Scientist: The target is a MoaD/ThiS family protein from Chloroflexota: MSEITVSISYFNILASYAGTRKVEVSLPEGATLRHVVEHLDKNASQQLHQVLFQKGEFSKYIKIFLNQQLVGEGRLETPLKNGDEMMIFPAIAGG

The starting minibinder is: SEREKEMEALEQLIKVIRNQIILVEEDIAKGKASKETKKYYRKLKKALKKLERAAKKGEADKKLQAKASKLMDRMRKAILKDIKEQMKKENQ

Predicted complex (target, then binder):
Amino acid sequence: MSEITVSISYFNILASYAGTRKVEVSLPEGATLRHVVEHLDKNASQQLHQVLFQKGEFSKYIKIFLNQQLVGEGRLETPLKNGDEMMIFPAIAGG
Amino acid sequence: SEREKEMEALEQLIKVIRNQIILVEEDIAKGKASKETKKYYRKLKKALKKLERAAKKGEADKKLQAKASKLMDRMRKAILKDIKEQMKKENQ
């Protein structure tokens, strides 16, 4: 019974592209941000995907807040816990 | 209750605006933000302070929330334009 649930919130134009303001994602226990990125790659609408991904990779112009804390770039192995909340935001400075 | 839901919406809006402001201030510090983005940043920061005061008083102030949401939407559109310009520079 590997089950954690995390949430992803979208705002303004990104919520329009996603078709929802919030989605809950079920992931295996021990999941990391990589699992969330893979979920988005597979499941995001075309409009959302074009913003989130560039040249087949997660866009450096997209930032993630995990429980109100900005996640550093390239930290895909950041572990997740049940009930974690993510917010996704655009930013101009990639790194 | 209905009041509790209204206050939850206000608190959520405040969190969203704070997060975007953290990011855009870094963009500004690095010289990446356009004049348009900086214009809406300044207006939004002022609106955020008013939202924070309303939240402290327990007042939902839907008119102020709508104004702040519109300002954030305009700033995000300007940011997306700035991102497109940054991407053009990287492709040269």

All structures and binding effects here are computed predictions, not experimental measurements.

The first candidate is Asn19Ile/Asp27Phe/Ile83Tyr. Binder Asn19 hydrogen-bonds to target Gln68, Asp27 to the backbone of target Ile92 and Ala93, and Ile83 rests against target Tyr61, Ala91 and Ile92. Should I expect binding to stay intact, or change?

Colleague: Expect a large change for the worse. No reliable pose emerges, so contacts can't explain it, though phenylalanine cannot make aspartate's side-chain hydrogen bonds.

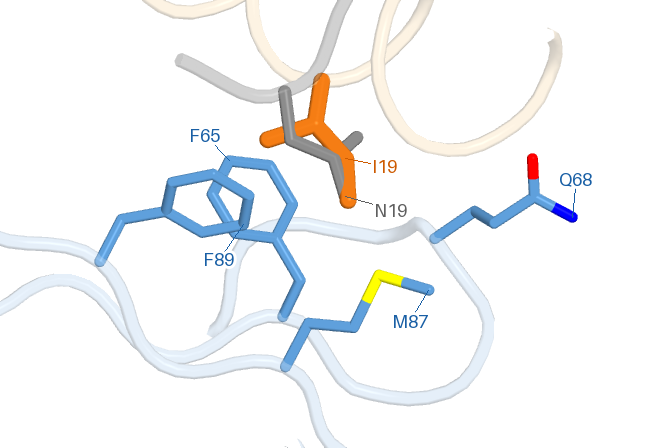
Asn19Ile near target Phe65, Gln68 and Phe89, with the old side chain gray, the new one orange and target residues blue. Dashes in these pictures mark polar contacts in a single prediction; the text counts only contacts that most of the models share.

Scientist: Binder Leu23 sits among target Lys63, Phe65, Leu70, Phe89 and Ala91, and Asp82 touches target Ile92. Would Leu23Tyr/Asp82Glu be preferred over the template, our best design so far?

Colleague: No, the template is predicted to bind far better. The candidate can't be placed confidently; tyrosine may be too bulky or polar for that site.

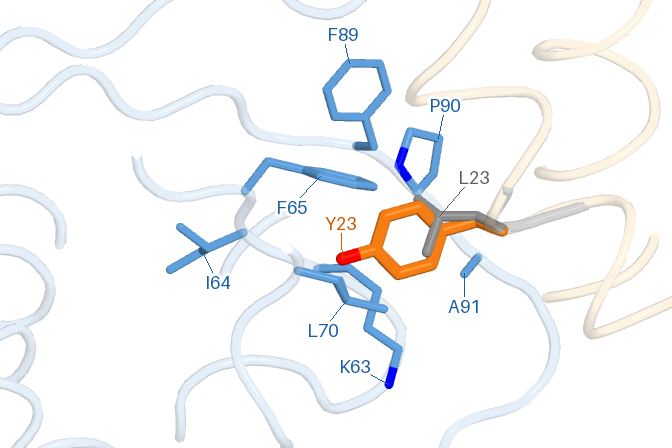
Leu23Tyr laid onto the template's pose, near target Lys63, Phe65, Leu70 and Phe89.

Scientist: Lys32Ala/Ile83Val/Met87Tyr changes a loop lysine touching target Ile92 and Ala93, plus two helix residues against target Tyr61. If built, would it beat the template?

Colleague: Probably not; it's expected to fall far short. The binder shifts, Val83 meets target Phe89, and Ala32 and Tyr87 on the binder find no lasting partner. The smaller side chains may give the original pose less support.

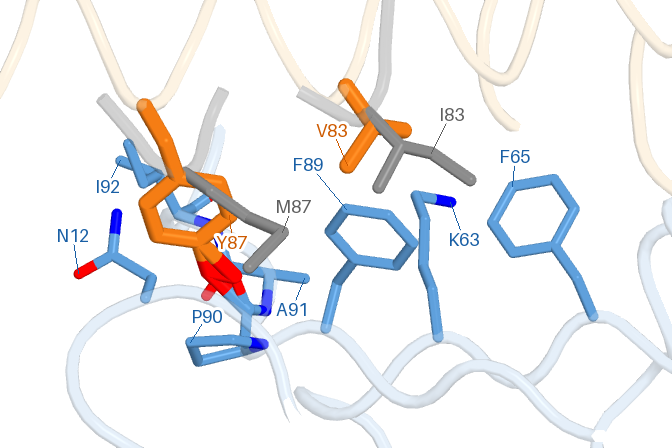
Ile83Val/Met87Tyr near target Phe89, Pro90 and Ile92, with the old binder laid onto the new pose.

Scientist: Binder Ile79 contacts target Pro90 and Ile92, Gln86 touches target Tyr61, and Glu90 forms a salt bridge with target Lys60. Would Ile79Thr/Gln86Thr/Glu90Pro be a step backward?

Colleague: Yes, predicted binding worsens sharply. The pose moves, and of the three only Thr79 holds a contact, with target Ile92. Proline and two threonines plausibly weaken the binder's third helix.

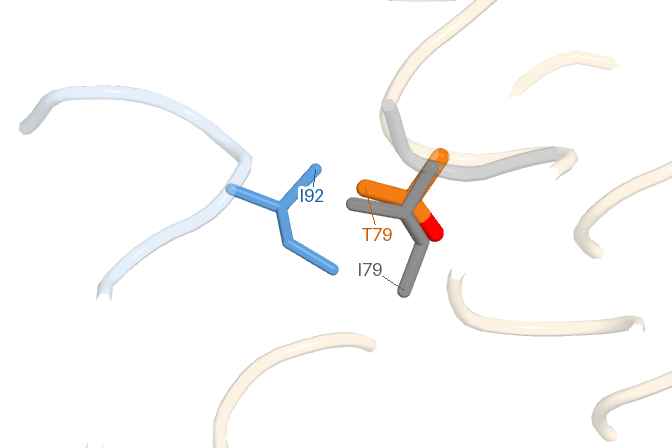
Ile79Thr beside target Ile92, with the old binder laid onto the new pose.

Scientist: Is Asn19Gln/Arg76Gly/Ile79Glu worth pursuing? Binder Arg76 hydrogen-bonds to the backbone of target Phe11 and, like Ile79, lies against target Pro90.

Colleague: No, it's predicted to bind worse. Binder Gln19 lacks the bond to target Gln68, while Gly76 and Glu79 only graze the target. Removing one side chain and charging another probably costs nonpolar packing.

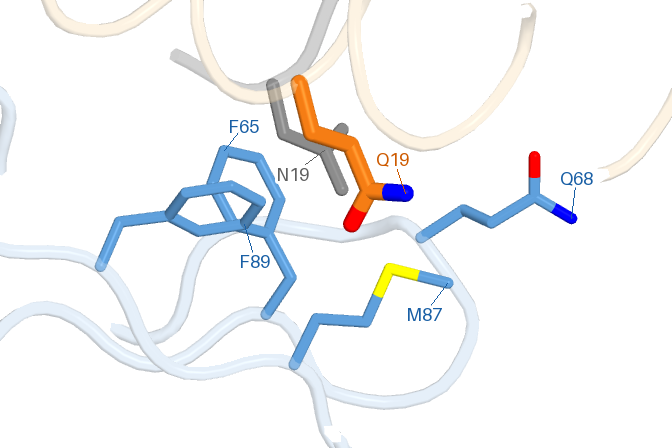
Asn19Gln near target Phe65, Gln68 and Phe89.

Scientist: Asp27Tyr/Asp73Thr replaces the aspartate bonded to the target's backbone and another touching target Asn12. Is it worse than the template?

Colleague: Yes, far worse in the predictions. Binder Tyr27 lies against target Ile92 and Ala93 without hydrogen bonds, Thr73 has no stable contact, and the pose shifts. Those bonds probably help position the binder.

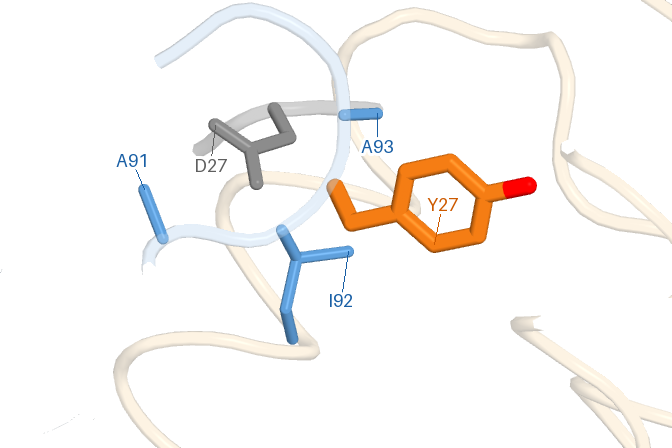
Asp27Tyr near target Ala91, Ile92 and Ala93.

Scientist: In Asp73Thr/Arg76Trp, both old residues touch target Asn12, and the arginine also reaches target Phe11, Phe89 and Pro90. Should I expect binding to change?

Colleague: Yes, it's predicted to improve, and this becomes the template. Binder Thr73 hydrogen-bonds to target Asn12, while Trp76 covers target Phe11, Asn12, Ile13, Leu14 and Pro90. A broad ring plausibly suits that largely nonpolar patch, though neither mutation is tested alone.

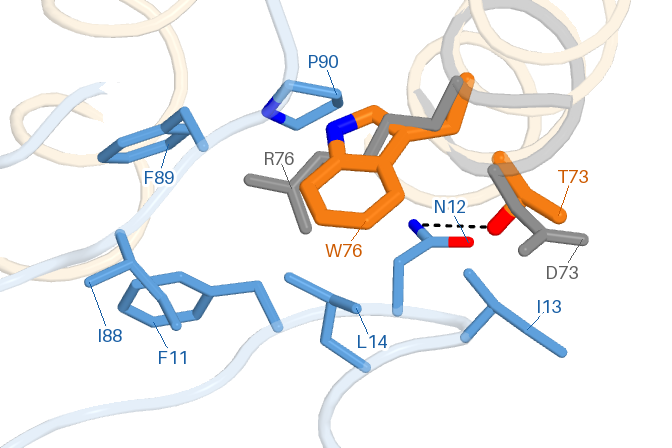
Asp73Thr/Arg76Trp near target Phe11, Asn12, Ile13, Leu14 and Pro90.

Scientist: Binder Asn19 meets target Phe65, Gln68 and Phe89, Lys30 skims target Ala93, and Met87 touches target Gln54 and Tyr61. Would Asn19Ala/Lys30Val/Met87Trp be preferred over the template?

Colleague: Yes, its modelled binding is better, so all three carry forward. Binder Ala19 still meets both phenylalanines, Val30 brushes target Ala93, and Trp87 rests on target Gln54. The bond to target Gln68 appears dispensable, but the gain can't be assigned to one mutation.

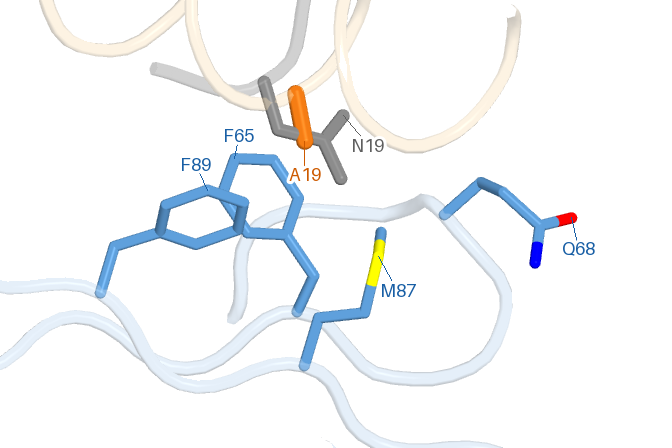
Asn19Ala near target Phe65, Gln68 and Phe89.

Scientist: Binder Val16 touches target Phe11, Ala19 target Phe65 and Phe89, and Lys32 target Ala93. Would Val16Gly/Ala19Asn/Lys32Leu, if built, beat the template?

Colleague: Probably not; it's predicted to fall well short, with no dependable pose to inspect. Glycine and asparagine both favor helices poorly, so having them a turn apart might unsettle the first helix.

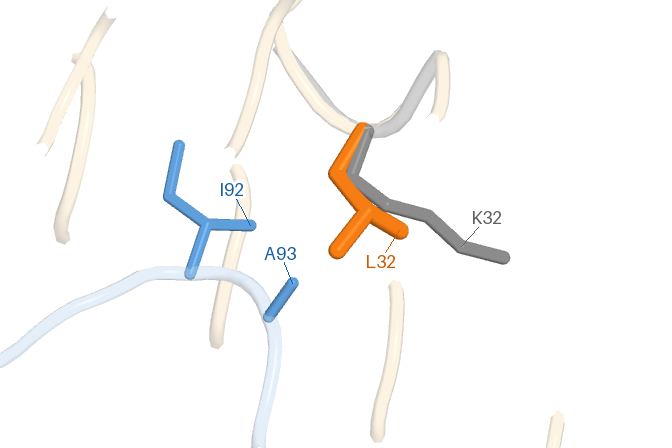
Lys32Leu laid onto the template's pose, near target Ile92 and Ala93.

Scientist: Would Lys32Leu/Trp87Gln be a step backward? The lysine contacts target Ala93, and the tryptophan target Gln54.

Colleague: Yes, computed binding worsens. Binder Leu32 meets target Ile92 and Ala93, and Gln87 meets target Tyr61 instead of Gln54. Elsewhere, binder Ile79 and Leu80 lose target Ile92 and Ile13 respectively, but other contacts form, so the cause is unclear.

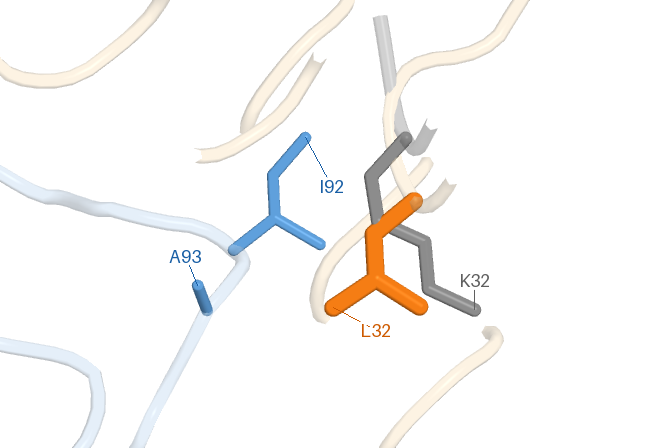
Lys32Leu near target Ile92 and Ala93.

Scientist: Binder Lys15 touches target Gln68, Val16 target Phe11, and Trp76 target Phe11 and Asn12. Is Lys15Met/Val16Gly/Trp76Gln worth pursuing?

Colleague: Yes, it's predicted to bind better and becomes the template. Binder Met15 lies against target Met87, Gly16 grazes target Phe11 and Phe89, and Gln76 hydrogen-bonds to the backbone of target Ile13. Binder Gln20 also regains a bond to the backbone of target Pro90, absent in the previous template. The methionine pairing and these bonds may together outweigh the lost bulk.

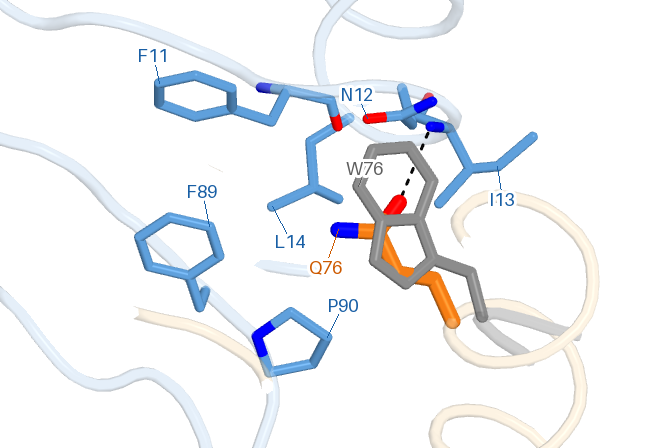
Trp76Gln near target Phe11, Asn12 and Ile13, with the old binder laid onto the new pose.

Scientist: Ala19Met/Asp27Val/Gln76Val changes the alanine against target Phe65 and Phe89, and two side chains bonded to the target's backbone. Is it worse than the template?

Colleague: Yes, predicted binding is much worse. Binder Met19 adds contacts with target Gln68 and Met87, but Val27 and Val76 merely touch target Ile92 and Ile13 respectively. Extra packing apparently can't replace the missing hydrogen bonds.

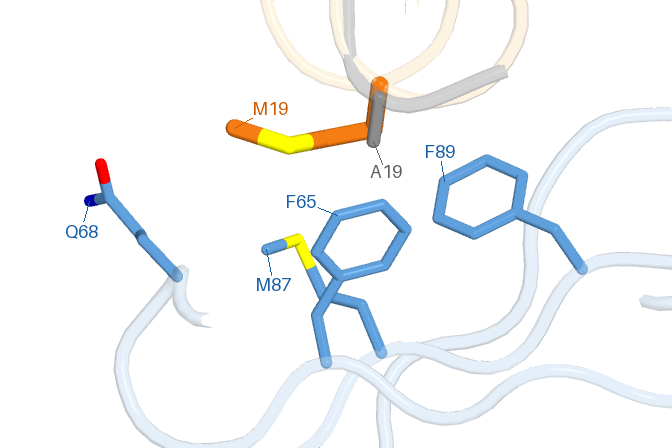
Ala19Met near target Phe65, Gln68, Met87 and Phe89.

Scientist: Binder Lys32 now touches target Ile92, and Ser69 bonds to target Asn12 through both side chain and backbone. Should Lys32Leu/Ser69Leu leave binding intact, or change it?

Colleague: It's expected to stay about the same, so the template stands. Binder Leu32 keeps the lysine's contact, and Leu69 keeps the backbone bond. Neither the charge nor the hydroxyl seems essential.

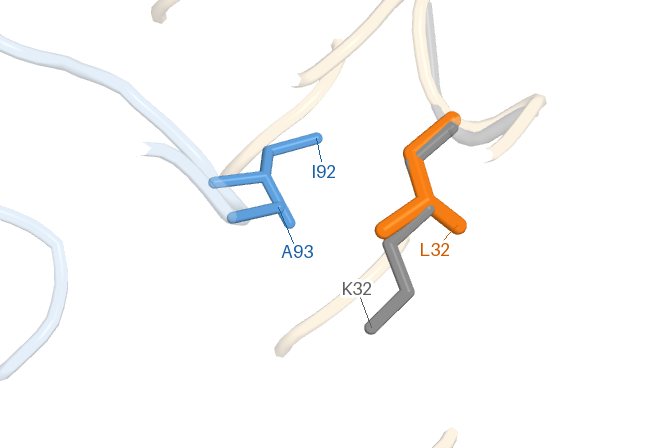
Lys32Leu beside target Ile92 and Ala93.

Scientist: Binder Trp87 covers target Gln54, Lys55 and Tyr61, while Glu90 pairs with target Lys60 and Tyr61. Would Trp87Ser/Glu90Leu be preferred?

Colleague: No, neither design is predicted to bind better, and the template stays. Both new side chains make only glancing contact, which suggests this end of the helix contributes little in this template, salt bridge included.

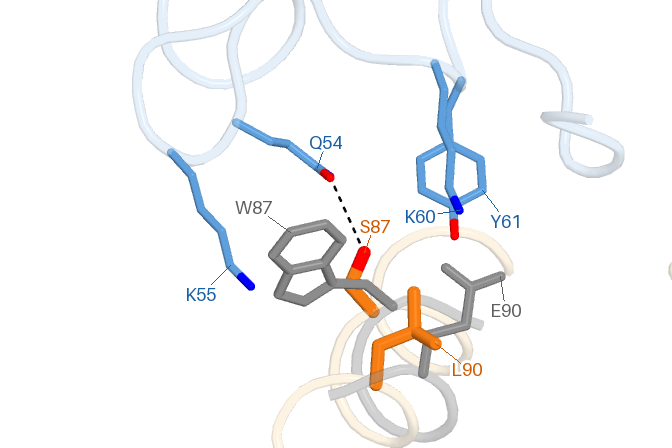
Trp87Ser/Glu90Leu near target Gln54, Lys55, Lys60 and Tyr61.

Scientist: Binder Gln20 rests on target Phe89 and bonds to the backbone of target Pro90; Asn91 just brushes target Lys55. If built, would Gln20Arg/Asn91Gln beat the template?

Colleague: Probably not; modelled binding falls far short. Binder Arg20 keeps both interactions and Gln91 has no steady partner, which hardly explains the drop. Binder Leu23, Ser69 and Met72 each lose a contact, so perhaps the longer, charged arginine disturbs the surrounding fit.

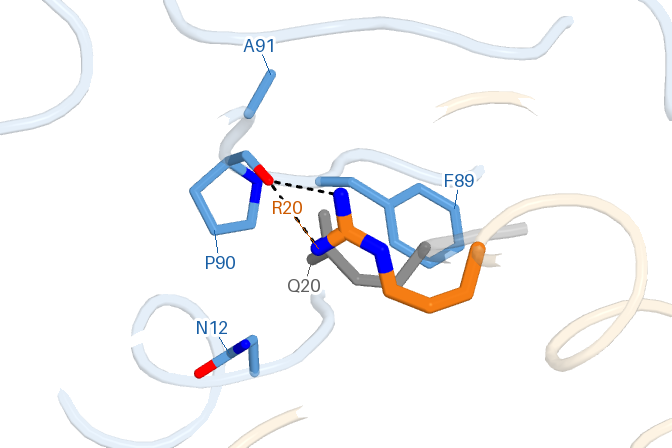
Gln20Arg near target Asn12, Phe89, Pro90 and Ala91.

Scientist: Would Leu23Gln/Gln76Arg/Leu80Lys be a step backward? Binder Leu23 sits by target Phe65, Leu70 and Phe89, Gln76 bonds to target Ile13, and Leu80 touches target Pro90.

Colleague: Yes, a large one in predicted binding, and no trustworthy pose remains. Putting polar or charged groups where leucines cover nonpolar surface is a likely cause.

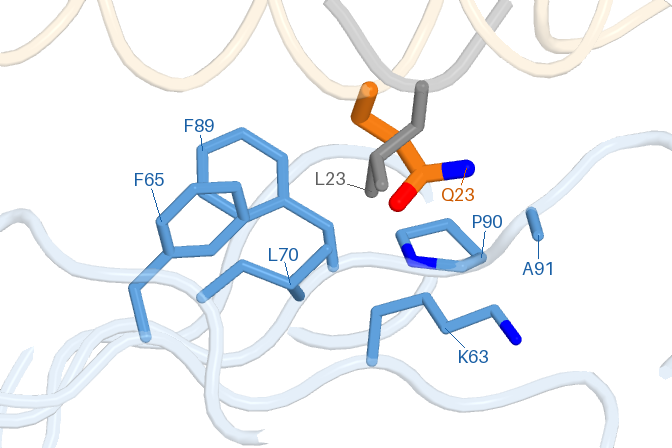
Leu23Gln near target Lys63, Phe65, Leu70 and Phe89.

Scientist: Is Leu23Val/Glu90Ala worth pursuing? It changes that same binder Leu23 and the glutamate paired with target Lys60.

Colleague: Not for binding, which is predicted to be about unchanged. Binder Val23 keeps target Lys63, Phe65 and Ala91, while Ala90 loses contact. A smaller aliphatic side chain seems tolerable, perhaps because binder Ile22 now helps cover target Phe65.

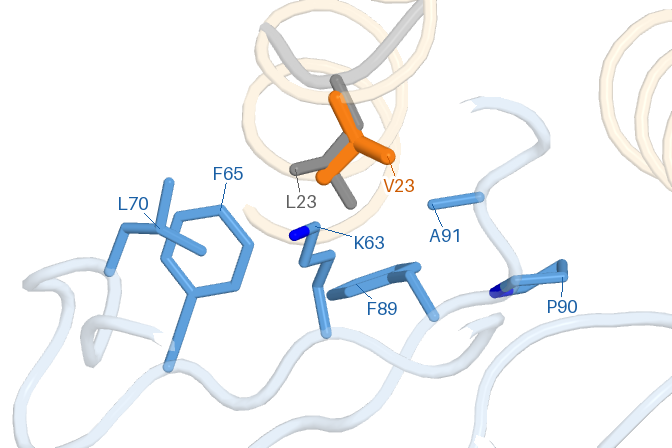
Leu23Val near target Lys63, Phe65, Phe89 and Ala91.

Scientist: Which design is best overall?

Colleague: The current template, carrying Lys15Met/Val16Gly/Asn19Ala/Lys30Val/Asp73Thr/Arg76Gln/Met87Trp. Its interface is confidently modelled, and it's predicted to bind far better than the starting design: SEREKEMEALEQLIMGIRAQIILVEEDIAVGKASKETKKYYRKLKKALKKLERAAKKGEADKKLQAKASKLMTRMQKAILKDIKEQWKKENQ

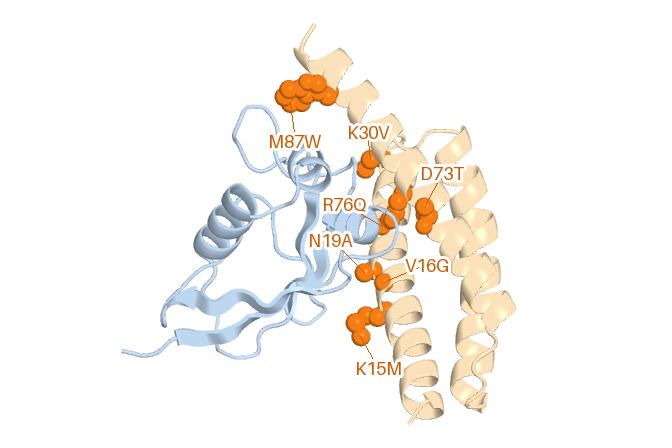
The final complex, with the target pale blue, the binder pale orange and side chains that differ from the start as orange spheres.

Scientist: So what does this target want from a binder?

Colleague: The predictions favor nonpolar packing framed by hydrogen bonds to the target's backbone, though individual roles are inferred from grouped mutations. On the binder's first helix, they favor alanine at 19 and leucine or valine at 23 against the patch around target Phe65 and Phe89, with methionine at 15 on target Met87. Binder Gln20 and Asp27 supply the bonds to target Pro90, Ile92 and Ala93.

On the third helix, they favor threonine at 73 and glutamine at 76 for bonding to target Asn12 and Ile13, with tryptophan at 76 as an earlier alternative. Nonpolar binder residues at 79, 80 and 83 cover target Pro90. Binder positions 32, 69 and 90 look more forgiving, and 87 depends on context.

They disfavor combinations that remove binder Asp27, put arginine at 20, place tyrosine or glutamine at 23, strip 76 down to glycine or valine, or make 79 or 80 polar.